# Side-chain swaps in a nanobody directed at a Pseudomonas carbon storage regulator

A lone tryptophan, next to last in the chain and preceded by two leucines, was the most distinctive residue of the site examined on the Pseudomonas carbon storage regulator. The site also included β-strands and loops bearing histidines and aspartates. The binder was a 126-residue nanobody (VHH).

Target sequence: MPLVLTRRSGESLFLHMHPDADQAQLLKKLATTGIEIRLGEITGSQARIHISAPDDISVQREELLWK

Starting nanobody: DVQLVESGGGLVQAGGSLRVSCAASGRTSSIISEGWFRQAPGKEREFVAAILVFVGRTYYADSVKGRFTISRDSAKNTVYLQMNSLKPEDTAVYYCAAIALPRKAGPSEDNGYVYWGQGTQVTVSS

The two are predicted to dock like this:
């Protein structure tokens, strides 16, 4: 259900609206349920990040864009 | 879909400068990152530079840091690579690349699609 990723200090996640998204519907979802970003278990230098967002929101790890 | 067209390649003397350009067309609003790769004869294609469209953060290969600068003109959907202090080792075909979000996406992490240009030749004479 929620997306779960790990990040180290200084690492980024990017949230993008898909270009084909229904903008009016997405705004309603954000105004009602929003986006949850929850910090989960921290093990050593890594943190588990839980993200719950509408389907029209893409989540990208910065380093994977050019790998 | 996205189309990329490079221009600006040519012959330049060592120590010189050259700017290559990459114009994007098509679904340009879906582009989230753009970059440059290069390939010399008999070698594997290597990363040169990239820019994140949204935040403007830039990345460079160690071999070009301090000499090359990537920039983007969002109004023209064009990315530039300014190459200074050129060396014969920089001789290669330079390819523009773009990462674009798909038309449909699920709720999971997405890796965008990569689109490539045809390449532009840069030759640095000693």
């Amino acid at each position: 259900m929620p997306l779960v990723l790990t990040r180290r200090s200084g690492e980024s996640l990017f949230l993008h609206m898909h270009p084909d998204a229904d903008q009016a519907q997405l705004l309603k979802k954000l105004a009602t349920t929003g986006i949850e970003i929850r910090l989960g278990e921290i093990t050593g230098s890594q943190a588990r990040i839980h993200i719950s967002a509408p389907d029209d929101i893409s989540v990208q790890r910065e380093e994977l864009l050019w790998k | 879909d996205v189309q990329l067209v490079e221009s600006g390649g040519g012959l330049v003397q060592a120590g010189g400068s050259l700017r290559v350009s990459c114009a994007a067309s098509g679904r340009t609003s879906s582009i989230i990152s753009e970059g440059w790769f290069r390939q010399a004869p008999g070698k594997e294609r290597e990363f040169v530079a990239a820019i994140l469209v949204f935040v403007g953060r830039t990345y460079y290969a160690d071999s070009v840091k301090g000499r090359f600068t990537i920039s983007r003109d969002s109004a023209k959907n064009t990315v530039y690579l300014q190459m200074n202090s050129l060396k014969p080792e920089d001789t290669a075909v330079y390819y523009c690349a773009a990462i674009a979000l798909p038309r449909k996406a699920g709720p999971s992490e997405d890796n965008g699609y990569v689109y490539w240009g045809q390449g532009t030749q840069v030759t640095v004479s000693s």

All structures and effects described here were computed, and none was confirmed by experiment. Residues were numbered sequentially along each chain, without an antibody numbering scheme. Every swap was made in the binder, and each trial was compared with the baseline, meaning the best design up to that point. The starting nanobody had no reliable modelled position on the target.

## 1. Position 99

According to the prediction, threonine in place of Ile99 in CDR3 made the binder worse at holding the target. The swap kept a β-branched shape but introduced a polar hydroxyl. Neither design could be placed reliably, so contacts offered no explanation, and isoleucine stayed.

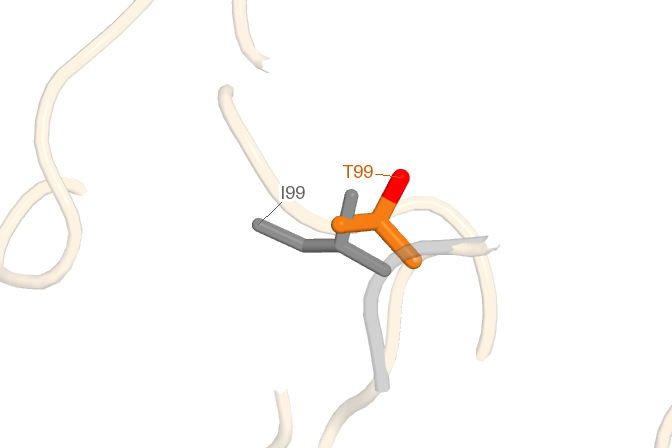
Threonine (orange) in place of Ile99 (gray), with the old binder laid onto the new pose and no target residue (blue in the close-ups) near enough to draw. These views use one predicted model apiece and draw its polar contacts as dashes; the discussion ignores those that don't recur across predictions.

## 2. Position 52

With phenylalanine in place of Leu52 in CDR2, modelled binding moved neither up nor down. The side chain became larger and aromatic while remaining hydrophobic. The pose was uncertain with either residue, and the swap was not retained.

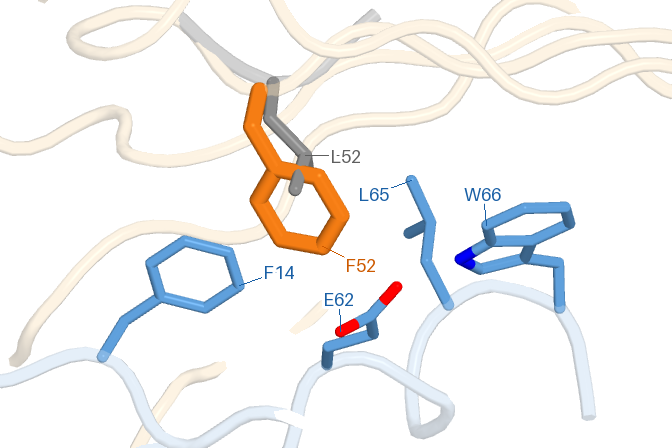
Phenylalanine in place of Leu52, shown with target Phe14, Glu62, Leu65 and Trp66.

## 3. Positions 30, 52 and 59

The variant with valine in place of Ser30 (CDR1), serine in place of Leu52 and aspartate in place of Tyr59 (both CDR2) was expected to bind more weakly than the baseline. CDR2 gave up nonpolar surface and acquired a negative charge. Without a dependable pose or separate tests, no one swap could be blamed, and the set was dropped.

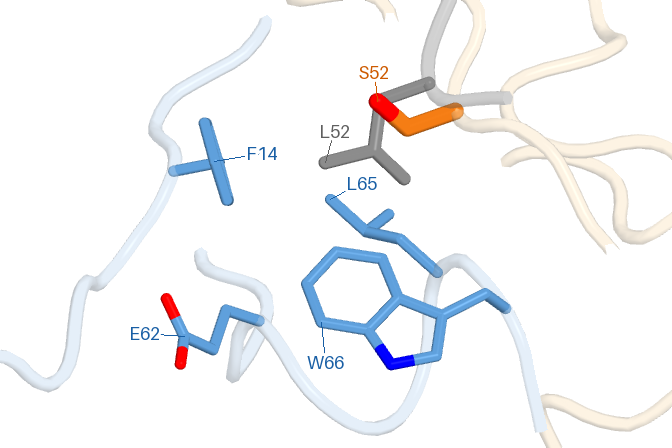
Serine in place of Leu52, shown with target Phe14, Glu62, Leu65 and Trp66.

## 4. Positions 99, 101 and 110

Valine in place of Ile99, glutamate in place of Leu101 and isoleucine in place of Asp110, all within CDR3, together disfavored predicted binding. The set shortened one hydrophobic side chain, replaced another with an acid and removed an acid further along the loop. Placement remained too uncertain to identify a cause, and none of the swaps was kept.

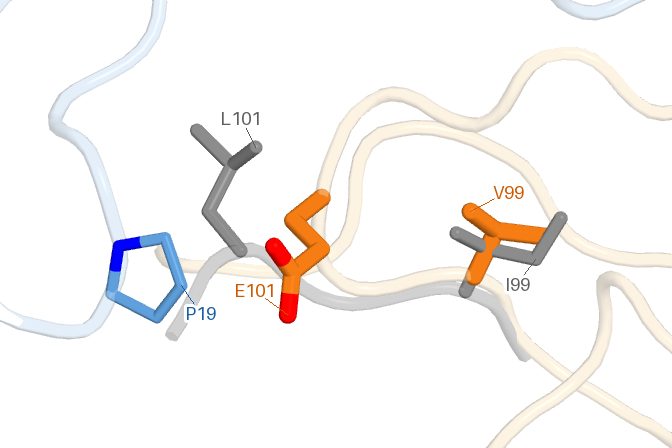
Glutamate in place of Leu101 and valine in place of Ile99, shown with target Pro19 after laying the old binder onto the new pose.

## 5. Position 59

With valine in place of Tyr59 in CDR2, the computed interaction kept the strength of the baseline. Since neither version had a settled pose, this said little about what the ring and hydroxyl might do in a formed interface. Tyrosine remained.

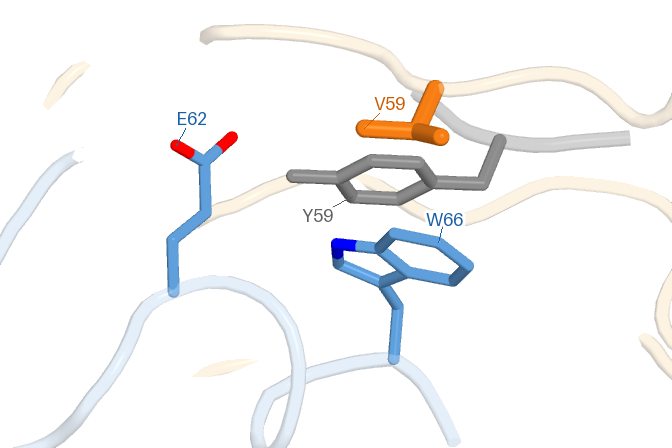
Valine in place of Tyr59, shown with target Glu62 and Trp66.

## 6. Position 29

Threonine in place of Ser29 in CDR1 probably made no difference to binding, as modelled. This conservative swap added a methyl group and preserved the hydroxyl. The binder still lacked a defined position, and the baseline was unchanged.

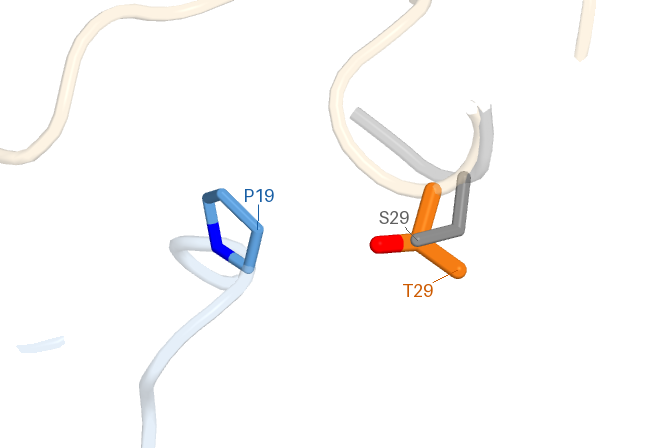
Threonine in place of Ser29, shown with target Pro19.

## 7. Position 105

Proline in place of Ala105 in CDR3 left the binder no better or worse at holding the target, according to the prediction. Proline restricts the backbone and removes an amide hydrogen, but no trustworthy contacts existed against which to judge either change. Alanine was retained.

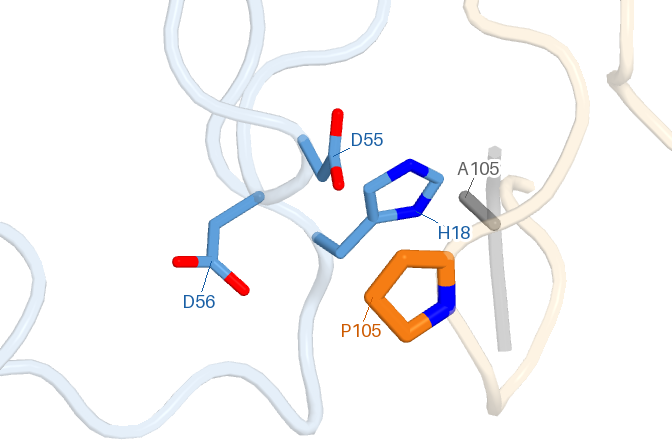
Proline in place of Ala105, shown with target His18, Asp55 and Asp56.

## 8. Position 54

After tyrosine was put in place of Phe54 in CDR2, modelled binding stayed level with the baseline. The added hydroxyl offered a possible hydrogen bond, yet the pose remained unresolved. The starting sequence continued as the baseline.

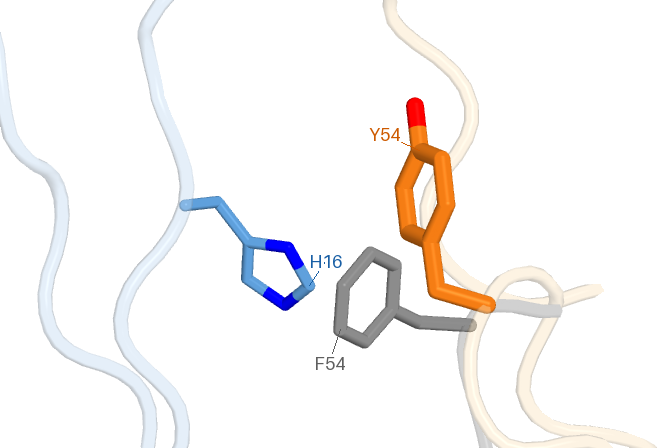
Tyrosine in place of Phe54, shown with target His16.

## 9. Position 102

The variant with valine in place of Pro102 in CDR3 was expected to bind more strongly than the baseline. The binder now took up a defined position, although Val102 itself only grazed target His18, too little to explain the gain. Removing the proline ring may have let CDR3 adopt a more suitable shape, as valine has a freer backbone and favors extended conformations. This variant became the baseline.

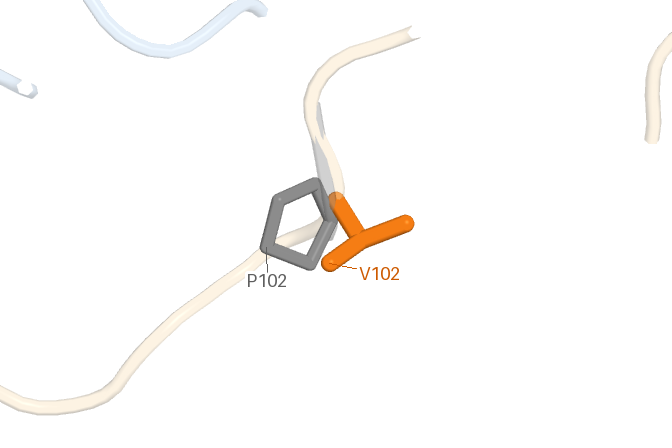
Valine in place of Pro102, with no target residue near enough to draw.

## 10. Position 50

Leucine in place of Ala50, within CDR2, disfavored binding in the model. The alanine methyl had rested against target Trp66, whereas the leucine variant could no longer be placed reliably. The larger side chain plausibly took up room needed by the tryptophan, and the swap was discarded.

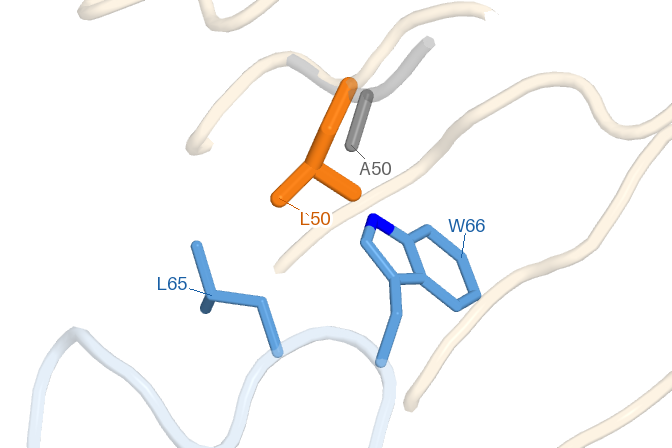
Leucine in place of Ala50, shown with target Leu65 and Trp66.

## 11. Positions 54, 109 and 110

With proline in place of Phe54 (CDR2), aspartate in place of Glu109 and glutamate in place of Asp110 (both CDR3), the predicted interaction lost strength. Phe54 had lain against target His16. Glu109 had touched target Leu3 and formed a salt bridge with target Arg61, while the Asp110 backbone had hydrogen-bonded to target Val59 and Gln60.

The variant had no dependable pose and was dropped. Loss of the aromatic ring, a proline-constrained CDR2 or the altered reach of the acids could each have contributed.

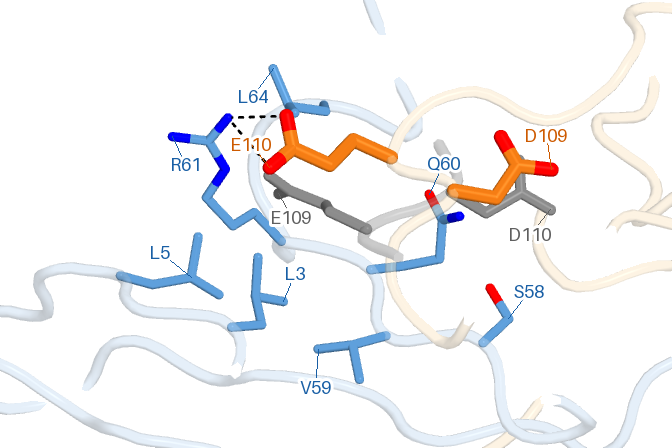
Aspartate in place of Glu109 and glutamate in place of Asp110, shown with target residues including Leu3, Val59, Gln60 and Arg61.

## 12. Positions 35, 59 and 107

Tyrosine in place of Gly35 (CDR1), tryptophan in place of Tyr59 (CDR2) and alanine in place of Pro107 (CDR3) probably impaired binding, by the model's estimate. Gly35 had been at the fringe of target Trp66, Tyr59 had contacted and hydrogen-bonded to target Glu62, and Pro107 had met target Asp55. The pose became uncertain, perhaps through crowding near the target's tryptophan or loss of the Tyr59 hydroxyl. The effects could not be separated, and the baseline stood.

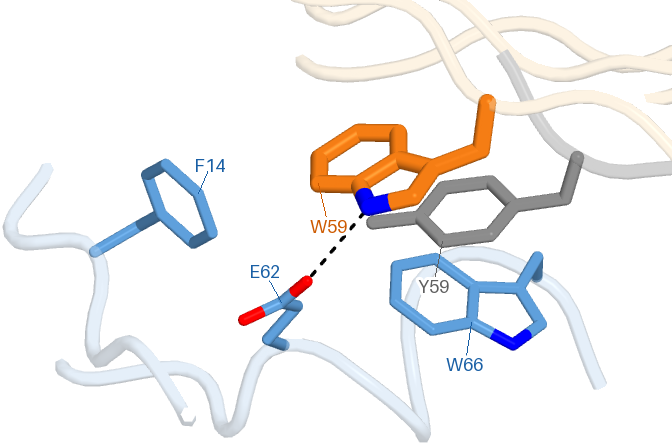
Tryptophan in place of Tyr59, shown with target Phe14, Glu62 and Trp66.

## 13. Positions 32, 54 and 99

Proline in place of Ile32 (CDR1), tyrosine in place of Phe54 (CDR2) and proline in place of Ile99 (CDR3) made the binder worse at holding the target, according to the prediction. Ile32 had contacted target His16 and Gln60, Phe54 the same histidine, and Ile99 target Leu65 and Trp66. No reliable pose survived, and the set was rejected. The prolines were the likelier cause, since they could distort the loops and the tyrosine alone had been neutral, albeit on an earlier, unplaced design.

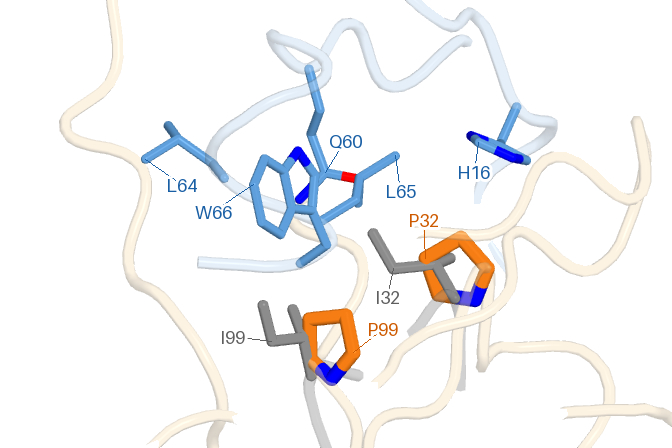
Prolines in place of Ile32 and Ile99, shown with target His16, Gln60, Leu64, Leu65 and Trp66.

## 14. Positions 33, 57 and 98

With tryptophan in place of Ser33 (CDR1), tyrosine in place of Arg57 (CDR2) and phenylalanine in place of Ala98 (CDR3), modelled binding moved sharply downward. Ser33 had touched and hydrogen-bonded to target Trp66, Ala98 had brushed the same residue, and Arg57 had formed a salt bridge with target Glu62.

The variant lost its defined placement and was discarded. It put large rings where small residues had bordered the target's tryptophan and also removed a charge pair; either or both might have been responsible.

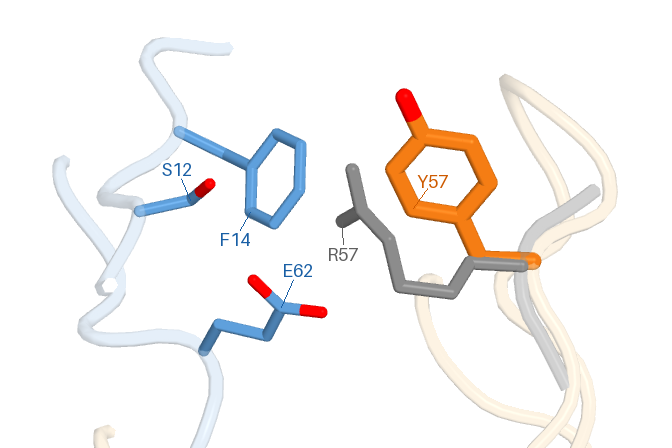
Tyrosine in place of Arg57, shown with target Ser12, Phe14 and Glu62 after laying the variant onto the earlier design's pose.

## 15. Position 99

The variant with valine in place of Ile99 in CDR3 was expected to bind on a par with the baseline. Isoleucine had contacted target Leu65 and Trp66, whereas valine met Leu64 and Leu65. Elsewhere, Pro107 lost touch with target Asp55, and Glu109 no longer lay against target Arg61. Together with the threonine result in trial 1, this suggested that nonpolar character mattered more here than exact length. Isoleucine was kept.

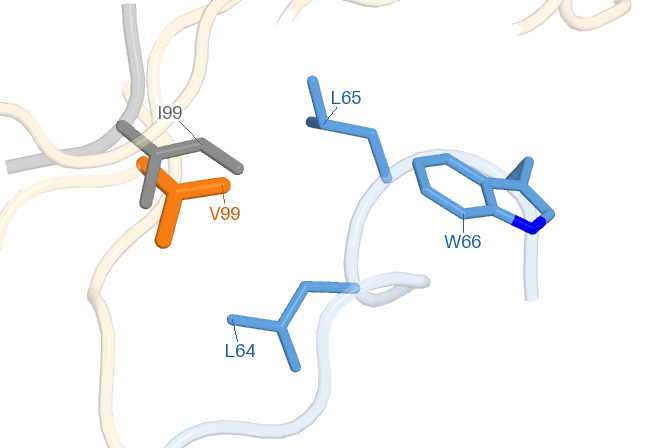
Valine in place of Ile99, shown with target Leu64, Leu65 and Trp66.

## 16. Position 107

Tyrosine in place of Pro107, within CDR3, favored predicted binding. Proline had sat against target Asp55, while tyrosine reached target Leu3, a nonpolar strand residue suited to an aromatic ring. In CDR1, Ile32 and Ser33 gained contact with target Leu65, and Ser33 hydrogen-bonded to its backbone.

Ser30 drew back from target Pro19, and Asp110 lost its backbone hydrogen bond with target Val59. The new contacts apparently outweighed these losses, and the variant became the baseline.

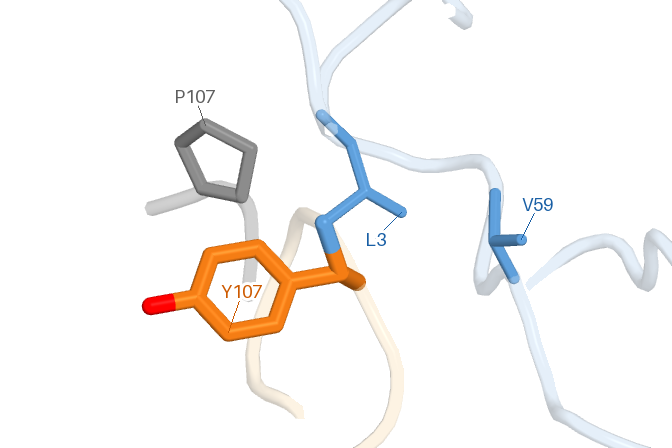
Tyrosine in place of Pro107, shown with target Leu3 and Val59 after laying the old binder onto the new pose.

## 17. Positions 30, 104 and 106

With leucine in place of Ser30 (CDR1), phenylalanine in place of Lys104 and aspartate in place of Gly106 (both CDR3), the computed interaction gained greatly in strength. Leu30 settled against target Pro19, which serine had only skimmed. The Lys104 backbone had hydrogen-bonded to target His18; Phe104 instead lodged among target Leu3, Ile51, Ser52, Ala53, Asp55 and Val59, and formed backbone-to-backbone hydrogen bonds with target Asp55 and Ile57.

Asp106 made no lasting target contact, giving up the glycine's backbone bond with target Val59. Nearby, the Val102 backbone bonded to target Ser58, Arg103 met target His18 and Asp55, and Leu101 left His18. Burial of a phenyl ring in a largely nonpolar pocket seemed the likeliest source of the gain, but no swap was tested alone. All three were carried forward.

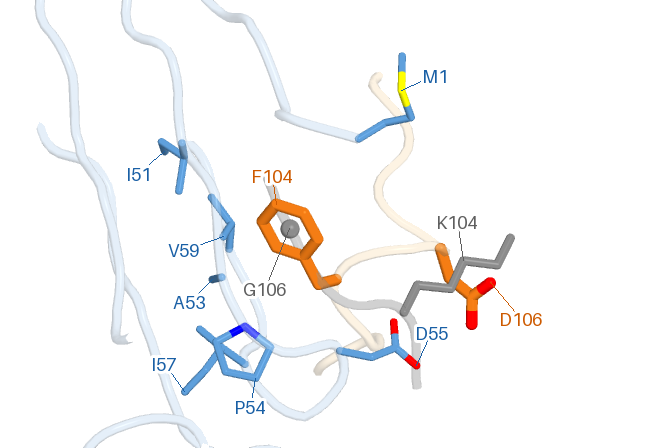
Phenylalanine in place of Lys104 and aspartate in place of Gly106, shown with target residues including Ile51, Ala53, Asp55, Ile57 and Val59 after laying the old binder onto the new pose.

## 18. Position 52

Arginine in place of Leu52 in CDR2 probably impaired binding, as modelled. Both side chains contacted target Phe14 and Leu65, but arginine brought a charge to this hydrophobic patch. Ala50 shifted from target Trp66 to Leu65, which Tyr59 also reached, and Ile99 picked up target Leu64. Meanwhile, Ile32 lost its contact with target Leu65, and Ser33 lost its hydrogen bond to that residue's backbone.

The long, charged side chain seemed to disturb the fit around the target's C-terminal end, in keeping with the earlier tolerance of nonpolar phenylalanine here. Leucine stayed.

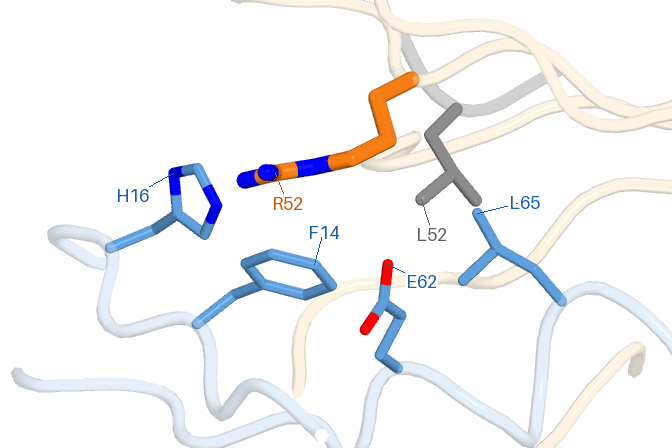
Arginine in place of Leu52, shown with target Phe14, His16, Glu62 and Leu65.

## 19. Position 50

According to the prediction, phenylalanine in place of Ala50 in CDR2 made the binder far worse at holding the target. The ring kept alanine's contact with target Trp66 and added one with target Leu65. However, Ile32 and Ser33 both lost touch with that leucine, and the Ser33 hydrogen bond disappeared. As with leucine in trial 10, extra bulk appeared to keep the target's tail from seating properly. The swap was rejected.

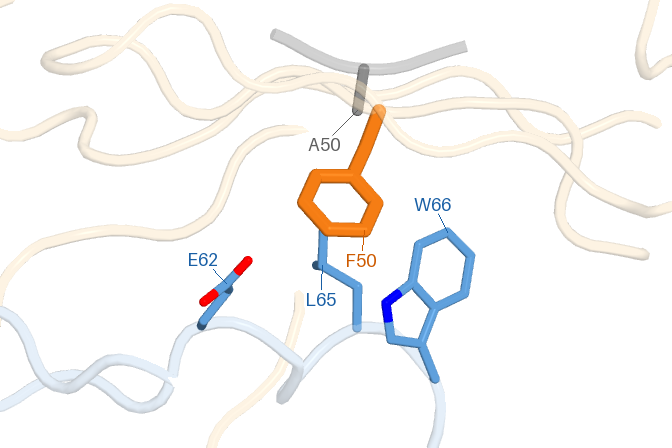
Phenylalanine in place of Ala50, shown with target Glu62, Leu65 and Trp66.

## The final design

The best design was that of trial 17, carrying Leu30, Val102, Phe104, Asp106 and Tyr107. Its predicted binding was far better than that of the starting nanobody, although the modelled interface was only moderately certain.

Final nanobody: DVQLVESGGGLVQAGGSLRVSCAASGRTSLIISEGWFRQAPGKEREFVAAILVFVGRTYYADSVKGRFTISRDSAKNTVYLQMNSLKPEDTAVYYCAAIALVRFADYSEDNGYVYWGQGTQVTVSS

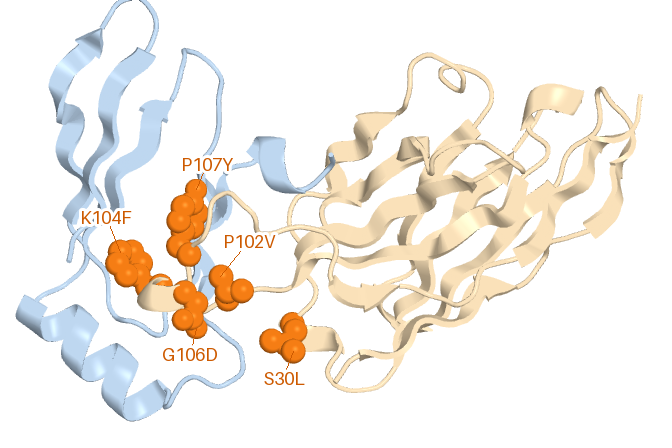
The whole final complex, with the target in pale blue, the binder in pale orange and the side chains that differ from the start as orange spheres.

## What the predictions favored

At the target's Leu65 and Trp66, the predictions favored a lining of hydrophobic residues (binder Phe47, Leu52, Ile32, Ile99 and Tyr113) with room left by a small Ala50. Binder Ser33 supplied a hydrogen bond to the backbone of target Leu65. Along the target's Phe14, His16 and Pro19, the modelled interface used nonpolar side chains at binder positions 30, 52, 54, 55 and 101.

In CDR3, the predictions favored valine over proline at 102 and tyrosine at 107, against target Leu3 and Val59. Phenylalanine at 104 filled the neighboring pocket, though its benefit was seen only alongside other swaps. Complementary charges completed the interface: binder Arg27, Arg57, Arg103 and Glu109 paired with target Asp20, Glu62, Asp56 and Arg61, respectively, and binder Tyr59 also hydrogen-bonded to target Glu62. These pairings were not tested individually in the formed interface.

The clearest things to avoid, on these predictions, were bulk at binder position 50, arginine at 52 and a polar residue such as threonine at 99. Large rings at 33, 35 and 98 and prolines at 32, 54 and 99 were also suspect, although they were tried only in combinations.